Designing a minibinder against a globin-sensor domain

A tryptophan sits on one helix of this binding site, with leucines, arginines and a loop phenylalanine for company. The target is a globin-sensor domain-containing protein from Oceanospirillaceae, possibly just one domain of it, and the binder is a helical miniprotein of 81 residues.

Target sequence: MTNALSNSSLHTPVPELAIEQQTLSNFEALEKLIREYTGSAPRGDLINDYVDRGIELAADAGMKGFTRLQESWLRRIYTTLRDTGLNSSRSEAWRSICLESLYQPFFALTHIYRERPHGRYCLRSMNREMQIISHYII

Starting binder: MTLKEVERKLRELLKNAPKGSKENADKAEEIAEKLFGSDDKDITSLAQRLFVLIAAAKADSKGFLKKFEKVLREILKDLEE

Predicted starting complex, target first:
Amino acid sequence: MTNALSNSSLHTPVPELAIEQQTLSNFEALEKLIREYTGSAPRGDLINDYVDRGIELAADAGMKGFTRLQESWLRRIYTTLRDTGLNSSRSEAWRSICLESLYQPFFALTHIYRERPHGRYCLRSMNREMQIISHYII
Amino acid sequence: MTLKEVERKLRELLKNAPKGSKENADKAEEIAEKLFGSDDKDITSLAQRLFVLIAAAKADSKGFLKKFEKVLREILKDLEE
Repeated sequence: MTNALSNSSLHTPVPELAIEQQTLSNFEALEKLIREYTGSAPRGDLINDYVDRGIELAADAGMKGFTRLQESWLRRIYTTLRDTGLNSSRSEAWRSICLESLYQPFFALTHIYRERPHGRYCLRSMNREMQIISHYII
Repeated sequence: MTLKEVERKLRELLKNAPKGSKENADKAEEIAEKLFGSDDKDITSLAQRLFVLIAAAKADSKGFLKKFEKVLREILKDLEE
């Protein structure tokens, strides 16, 4: 009797566009949590969820032929984790796991730049930055 | 390019394009691609939202432009705040 059919997707067509906007909002919420976390526990679960979601968004864009969008998602993940891991006001453990997680978007980006015509400038820049950052990873 | 200039171009697109035309999504894609060169994170985030909308609209052969225009108007409304 209390089966209210709160799941009314069969009754009302759910536009794919609304679902995709909700997916973006969920990704942005994870991103905000990572950027604002000030605890000392290295919340690997937050980082794993964030990176997995962002790589999925990038892979979907790549499958659809939107290579600039694909790159943009990977760059967003990379920048968020880099800036957080280099933020000296955060705990050492949190910074370390953020910087360690950079390798996933880094390798995905280098793969894109190797296949892009005239991508060697971006590849050199990424490699140089990652070399510098690697001195901060334990 | 500023957020106001982006808003103006997208509103102009909505006014001038024939309804039911895939040209609207193509023109929106042109605008969004130019935004990826920006250093402003708010502009890059807008470009990402536009491309998600564009990709979804191109995958939906039925009702494509109506859904696209509705969501684009909602995005533009959020920019006015």

Every structure and binding verdict here is computed, and none is measured. Each variant mutates the best design so far and is compared with it. Mutated residues always belong to the binder.

1. Q: Ile54 to Tyr, Ala56 to Val and Lys58 to Arg all fall in helix 3. Ile54 has no steady contact, Ala56 grazes target Leu17 and Glu20, and Lys58 brushes target Phe66. Does the modelled complex tighten or loosen? A: It loosens, and no reliable pose emerges. All three side chains grow, so crowding is possible, but the slim original contacts explain little.

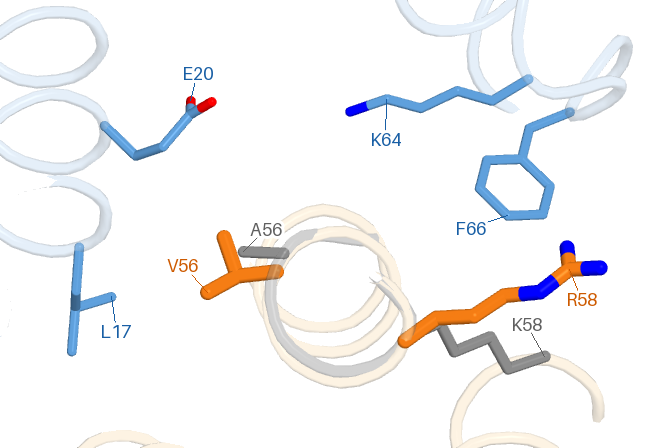
Ala56 to Val and Lys58 to Arg near target Leu17, Glu20 and Phe66, with old side chains gray, new ones orange and target residues blue. Here and below, any dashes link polar atoms that lie close in one sampled model; a bond that most other predictions lack is treated as absent in the text.

2. Q: Glu33, in helix 2, forms a salt bridge with target Arg68, while Arg49, in helix 3, hydrogen-bonds to target Gln21 and rests on Leu24. Is predicted binding preserved, improved or reduced by Glu33 to Tyr and Arg49 to Phe? A: Reduced, with the binder's placement uncertain. Aromatic rings probably substitute poorly for these charged partners.

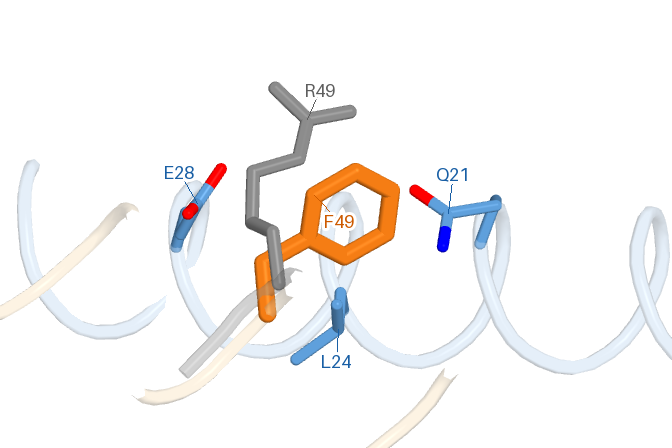
Arg49 to Phe, overlaid on the earlier pose, beside target Gln21, Leu24 and Glu28.

3. Q: Lys41 has no lasting contact, whereas Gln48, also in helix 3, lies against target Leu69 and Trp73 and hydrogen-bonds to Ser72 and Arg76. How does a variant with Lys41 to Arg and Gln48 to Phe bind in the model? A: More weakly, without a convincing pose. Phenylalanine cannot make the amide's hydrogen bonds, which makes it the likelier culprit.

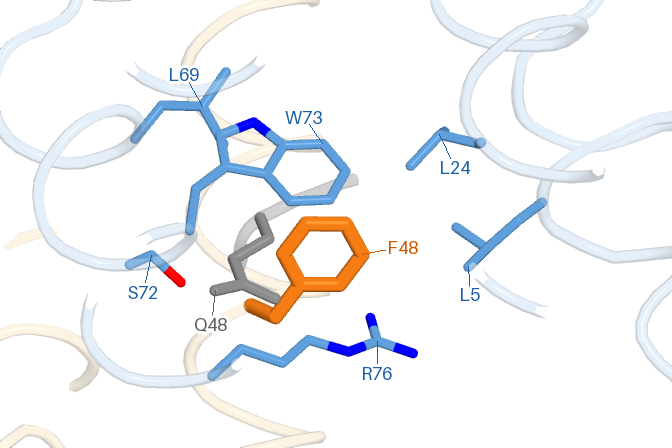
Gln48 to Phe among target Leu69, Ser72, Trp73 and Arg76.

4. Q: What do Ala56 to Tyr, Phe68 to Thr and Val71 to Ile do to predicted affinity? Ala56 skims target Leu17 and Glu20; in helix 4, Val71 leans on that leucine and Phe68 has no regular partner on the target. A: Affinity decreases, and the docking is unresolved. Tyrosine may be too bulky, or losing Phe68 may weaken the binder's own core.

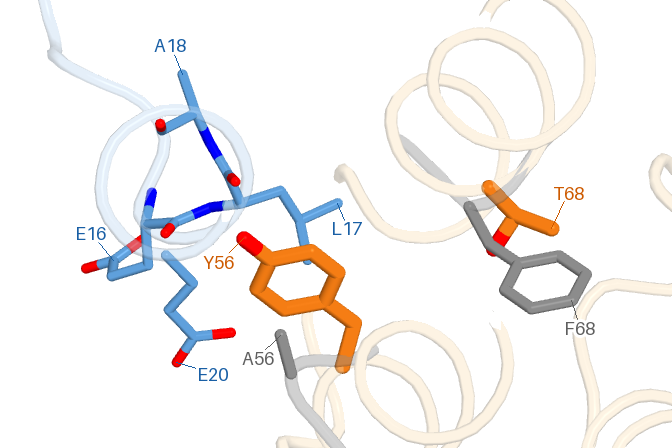
Ala56 to Tyr and Phe68 to Thr, overlaid on the earlier pose, with target Glu16, Leu17 and Glu20.

5. Q: Does computed binding rise after Phe36 to Tyr, Leu53 to Val and Lys67 to Tyr? Phe36, in helix 2, sits against target Arg68, Leu69 and Ser72, Leu53 just reaches target Leu17, and Lys67 lacks a stable contact. A: No, it falls, leaving no trustworthy pose. An added hydroxyl may fit badly where Phe36 sits, though the other mutations could contribute.

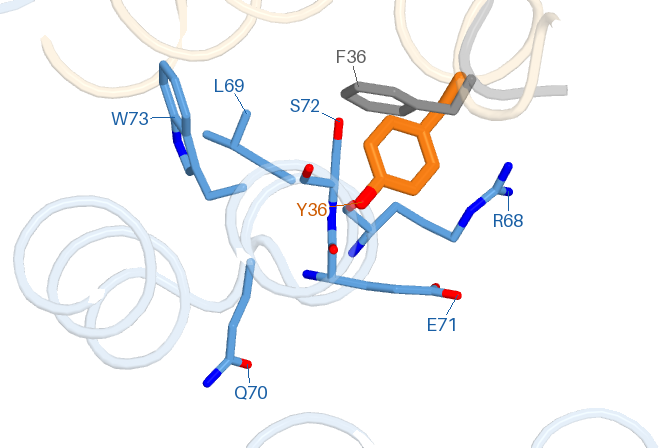
Phe36 to Tyr, overlaid on the earlier pose, against target Arg68, Leu69 and Ser72.

6. Q: Do Phe36 to His and Lys67 to Ile tighten or loosen the modelled complex? Of the original pair, only Phe36 steadily meets the target, at Arg68, Leu69 and Ser72. A: They loosen it, and the binder finds no clear position. The smaller, more polar histidine ring plausibly covers target Leu69 less well.

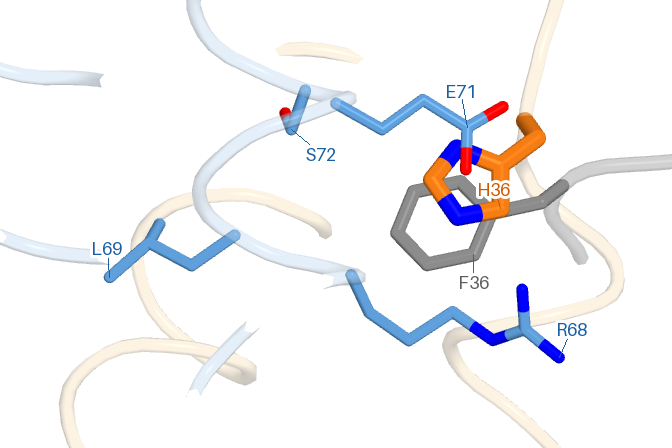
Phe36 to His beside target Arg68, Leu69 and Ser72.

7. Q: Phe36 and Gln48 both touch target Leu69 and Ser72, while Ile54 has no consistent contact. Is predicted binding preserved, improved or reduced by Phe36 to Glu, Gln48 to Met and Ile54 to Met? A: Reduced, with no dependable pose. Glutamate might seem to suit target Arg68, but losing both a ring and a hydrogen-bonding amide probably costs more.

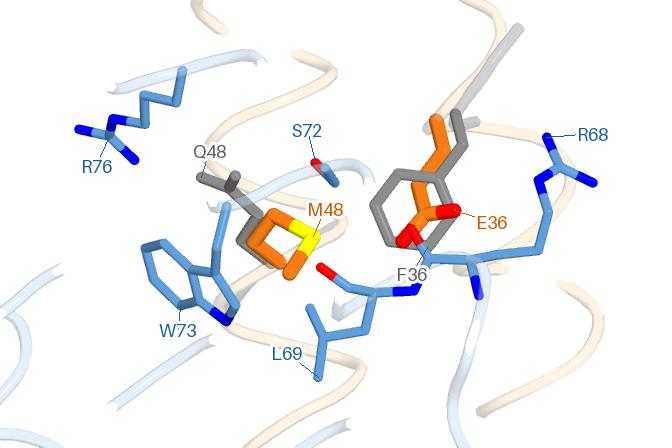
Gln48 to Met and Phe36 to Glu, overlaid on the earlier pose, near target Arg68, Leu69, Ser72, Trp73 and Arg76.

8. Q: How does the model bind with Glu29 to Arg, Ser45 to Asp and Arg49 to Val? Glu29 grazes target Phe66, Ser45 brushes target Glu28 and Arg76, and Arg49 engages target Gln21 and Leu24. A: More weakly, in no well-defined orientation. Valine lacks arginine's reach and hydrogen bonding, and target Glu28 may repel the aspartate. The starting design still leads.

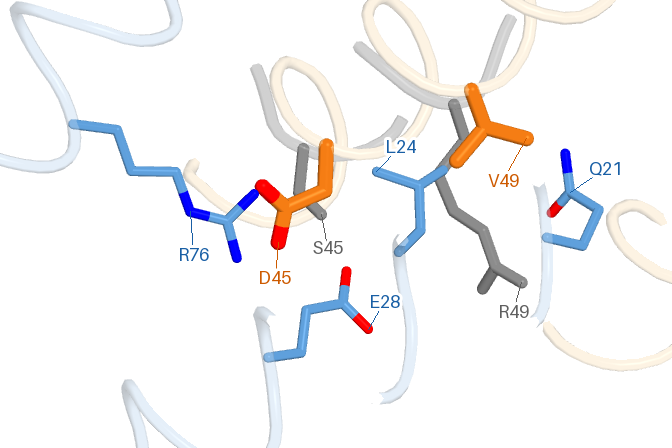
Arg49 to Val and Ser45 to Asp, overlaid on the earlier pose, with target Gln21, Leu24, Glu28 and Arg76.

9. Q: Gly37, in helix 2, lightly touches target Arg68, as Ser45 does target Glu28 and Arg76, and Ala56 does target Leu17 and Glu20. What do Gly37 to Asp, Ser45 to Ala and Ala56 to Leu do to predicted affinity? A: It increases greatly, and all three carry forward. Asp37 forms a salt bridge with target Arg68, Leu56 settles against target Glu16 and Leu17, and Ala45 only skims target Arg76. The pose shifts, bringing binder Phe64 onto target Val14. Charge pairing and fuller nonpolar packing probably both help, but their shares cannot be separated.

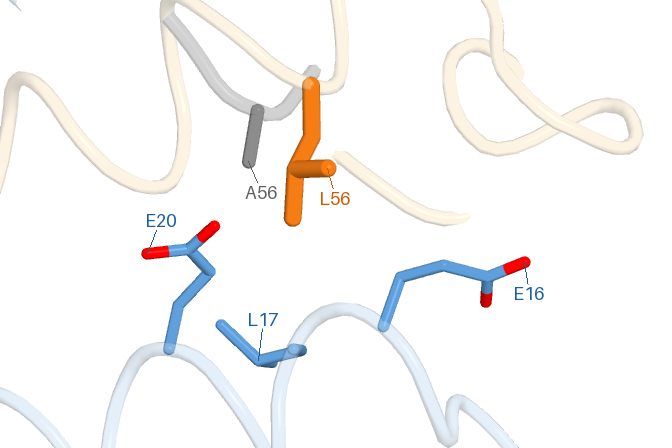
Ala56 to Leu beside target Glu16, Leu17 and Glu20.

10. Q: Does computed binding rise after Gln48 to Asp, Val52 to Met and Lys58 to His? Gln48 hydrogen-bonds to target Ser72 and Arg76, Val52 nestles against target Glu20 and Leu24, and Lys58 grazes target Phe66. A: No, it falls sharply, and the pose becomes uncertain. Aspartate may be too short to replace glutamine, and methionine too long for valine's space.

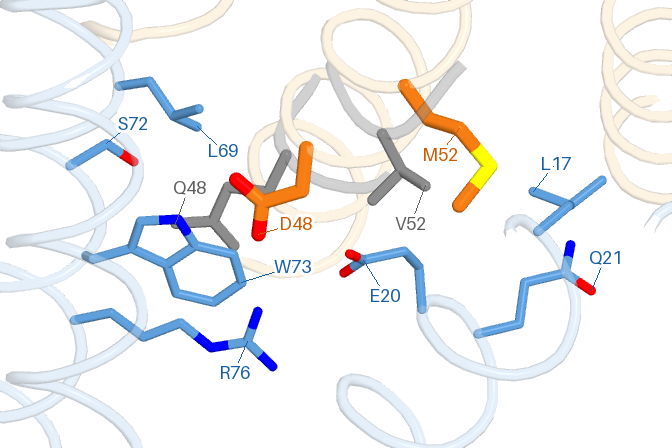
Gln48 to Asp and Val52 to Met, overlaid on the earlier pose, with target Glu20, Leu69, Ser72, Trp73 and Arg76.

11. Q: Glu33 now only brushes target Arg68, Phe36 covers target Arg68, Leu69 and Ser72, and Val71 meets target Leu17. Do Glu33 to Gln, Phe36 to Asp and Val71 to Phe tighten or loosen the modelled complex? A: They loosen it greatly, with no credible docking. A small charged group replacing the ring beside target Leu69 is one likely cause.

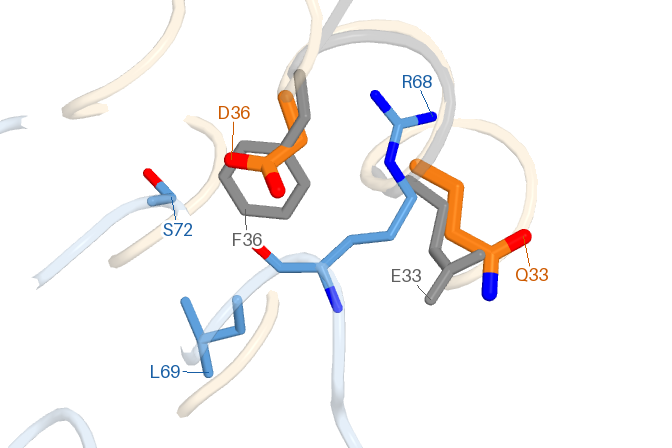
Phe36 to Asp and Glu33 to Gln, overlaid on the earlier pose, near target Arg68, Leu69 and Ser72.

12. Q: Is predicted binding preserved, improved or reduced by Glu29 to Phe, Gln48 to Ser and Val52 to Phe? Glu29 skims target Phe66, Gln48 spans target Leu69, Ser72, Trp73 and Arg76, and Val52 touches target Glu20 and Leu24. A: Much reduced, and the binder cannot be placed reliably. Serine probably falls short of glutamine's partners, while a ring at 52 may push the helices apart.

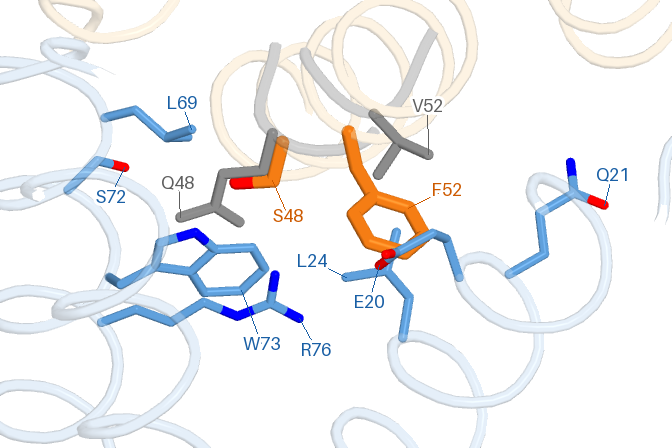
Val52 to Phe and Gln48 to Ser, overlaid on the earlier pose, among target Glu20, Leu24, Ser72, Trp73 and Arg76.

13. Q: Leu53 rests on target Leu17, Leu56 on target Glu16 and Leu17, and Phe64 on target Val14. How does the model bind with Leu53 to Lys, Leu56 to Ser and Phe64 to Tyr? A: Far more weakly, in a shifted pose. Lys53 lies against target Gln21, Ser56 keeps target Leu17 and hydrogen-bonds to Glu20, and binder Arg49 pairs with target Glu28. However, Tyr64 has no steady contact and binder Val71 leaves target Leu17. The new polar contacts apparently cannot repay the lost hydrophobic packing.

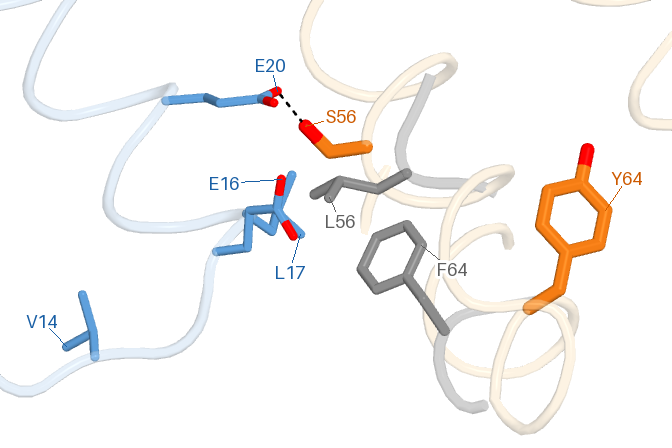
Leu56 to Ser and Phe64 to Tyr with target Val14, Glu16, Leu17 and Glu20.

14. Q: What do Phe36 to Lys and Ala45 to Leu do to predicted affinity? Phe36 lies on target Arg68, Leu69 and Ser72, and Ala45 just reaches target Arg76. A: Affinity drops steeply, with no settled pose. Lysine removes the ring and puts positive charge near target Arg68, both plausibly harmful; leucine may add crowding.

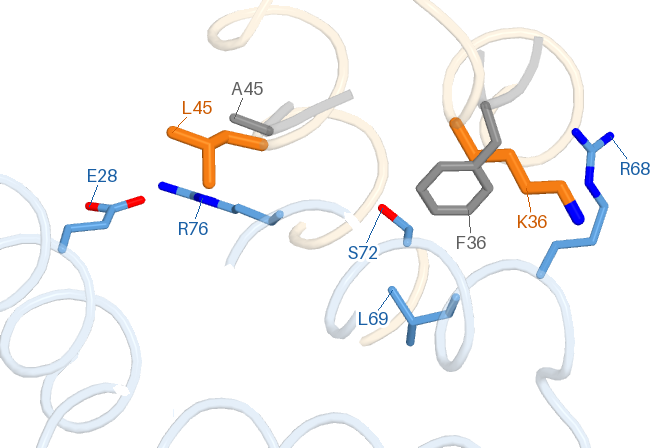
Phe36 to Lys and Ala45 to Leu, overlaid on the earlier pose, near target Arg68, Leu69, Ser72 and Arg76.

15. Q: In helix 4, Lys70 grazes target His11 and Glu74 has no steady contact. Does computed binding rise after Lys70 to Glu and Glu74 to Asn? A: Yes, it rises, and both mutations are kept. Glu70 holds no lasting contact and Asn74 only brushes target Ser9, so their own contacts do not explain the gain. The effect may be indirect: binder Glu33 now rests on target Arg68, and binder Arg49 meets target Leu5 and forms a salt bridge with Glu28, although binder Val71 loses target Leu17.

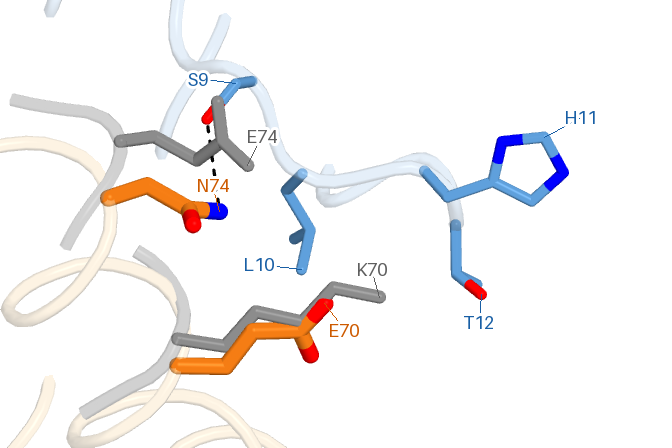
Glu74 to Asn and Lys70 to Glu beside target Ser9, Leu10, His11 and Thr12.

16. Q: Phe36 sits on target Arg68, Leu69 and Ser72, with a backbone hydrogen bond to that arginine, and Ala55 lies against target Phe66. Do Phe36 to Tyr and Ala55 to Ile tighten or loosen the modelled complex? A: They loosen it greatly, leaving the pose in doubt. Both add bulk at existing contacts, which suggests that one or both have little spare room.

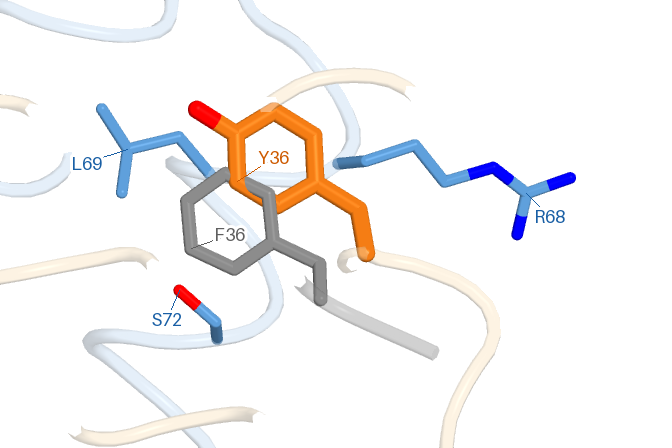
Phe36 to Tyr next to target Arg68, Leu69 and Ser72.

17. Q: Is predicted binding preserved, improved or reduced by Leu56 to Ala, Lys67 to Ala and Asp78 to Tyr? Leu56 contacts target Glu16 and Leu17, Lys67 skims target Thr12, Pro13 and Val14, and Asp78 rests on target Ala4. A: Strongly reduced. Ala56 only grazes target Leu17, and neither Ala67 nor Tyr78 keeps a stable contact. As the pose shifts, binder Glu29 leaves target Phe66, binder Arg49 leaves target Leu5, and binder Phe36 loses its backbone hydrogen bond. Losing leucine's packing probably contributes, though it is not tested alone.

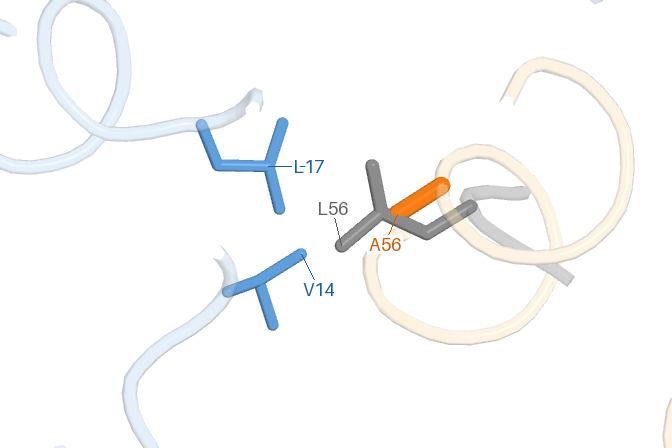
Leu56 to Ala near target Val14 and Leu17, with the old binder overlaid on the new pose.

The best design overall is variant 15, which carries Gly37 to Asp, Ser45 to Ala, Ala56 to Leu, Lys70 to Glu and Glu74 to Asn. It has a confidently modelled interface and is predicted to bind far better than the starting design.

Final binder: MTLKEVERKLRELLKNAPKGSKENADKAEEIAEKLFDSDDKDITALAQRLFVLIALAKADSKGFLKKFEEVLRNILKDLEE

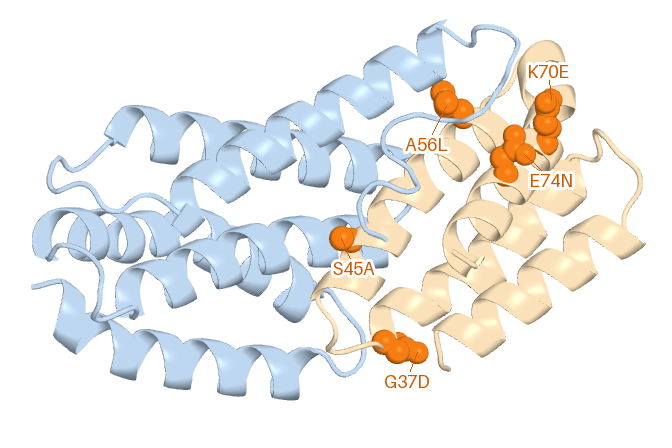
The whole final complex, with the target pale blue, the binder pale orange and side chains that differ from the start as orange spheres.

What does this target want? The predictions favor phenylalanine at binder position 36, against target Arg68, Leu69 and Ser72, and glutamine at 48, packing on target Trp73 while hydrogen-bonding to Ser72 and Arg76. Every variant replacing either fares worse, though always alongside other mutations. They also favor complementary charges, with Asp37 facing target Arg68 and Arg49 facing target Glu28.

The rest of the favored interface is largely nonpolar. Binder Leu53 and Leu56 cover target Leu17, Phe64 meets target Val14, and Phe51 lies on target Phe66 and Leu69. Compact side chains appear to suit position 52, against target Leu24, and position 55, against target Phe66. The predictions argue against enlarging those two, putting polar groups at 36, or trading the packing around target Leu17 and Val14 for polar contacts.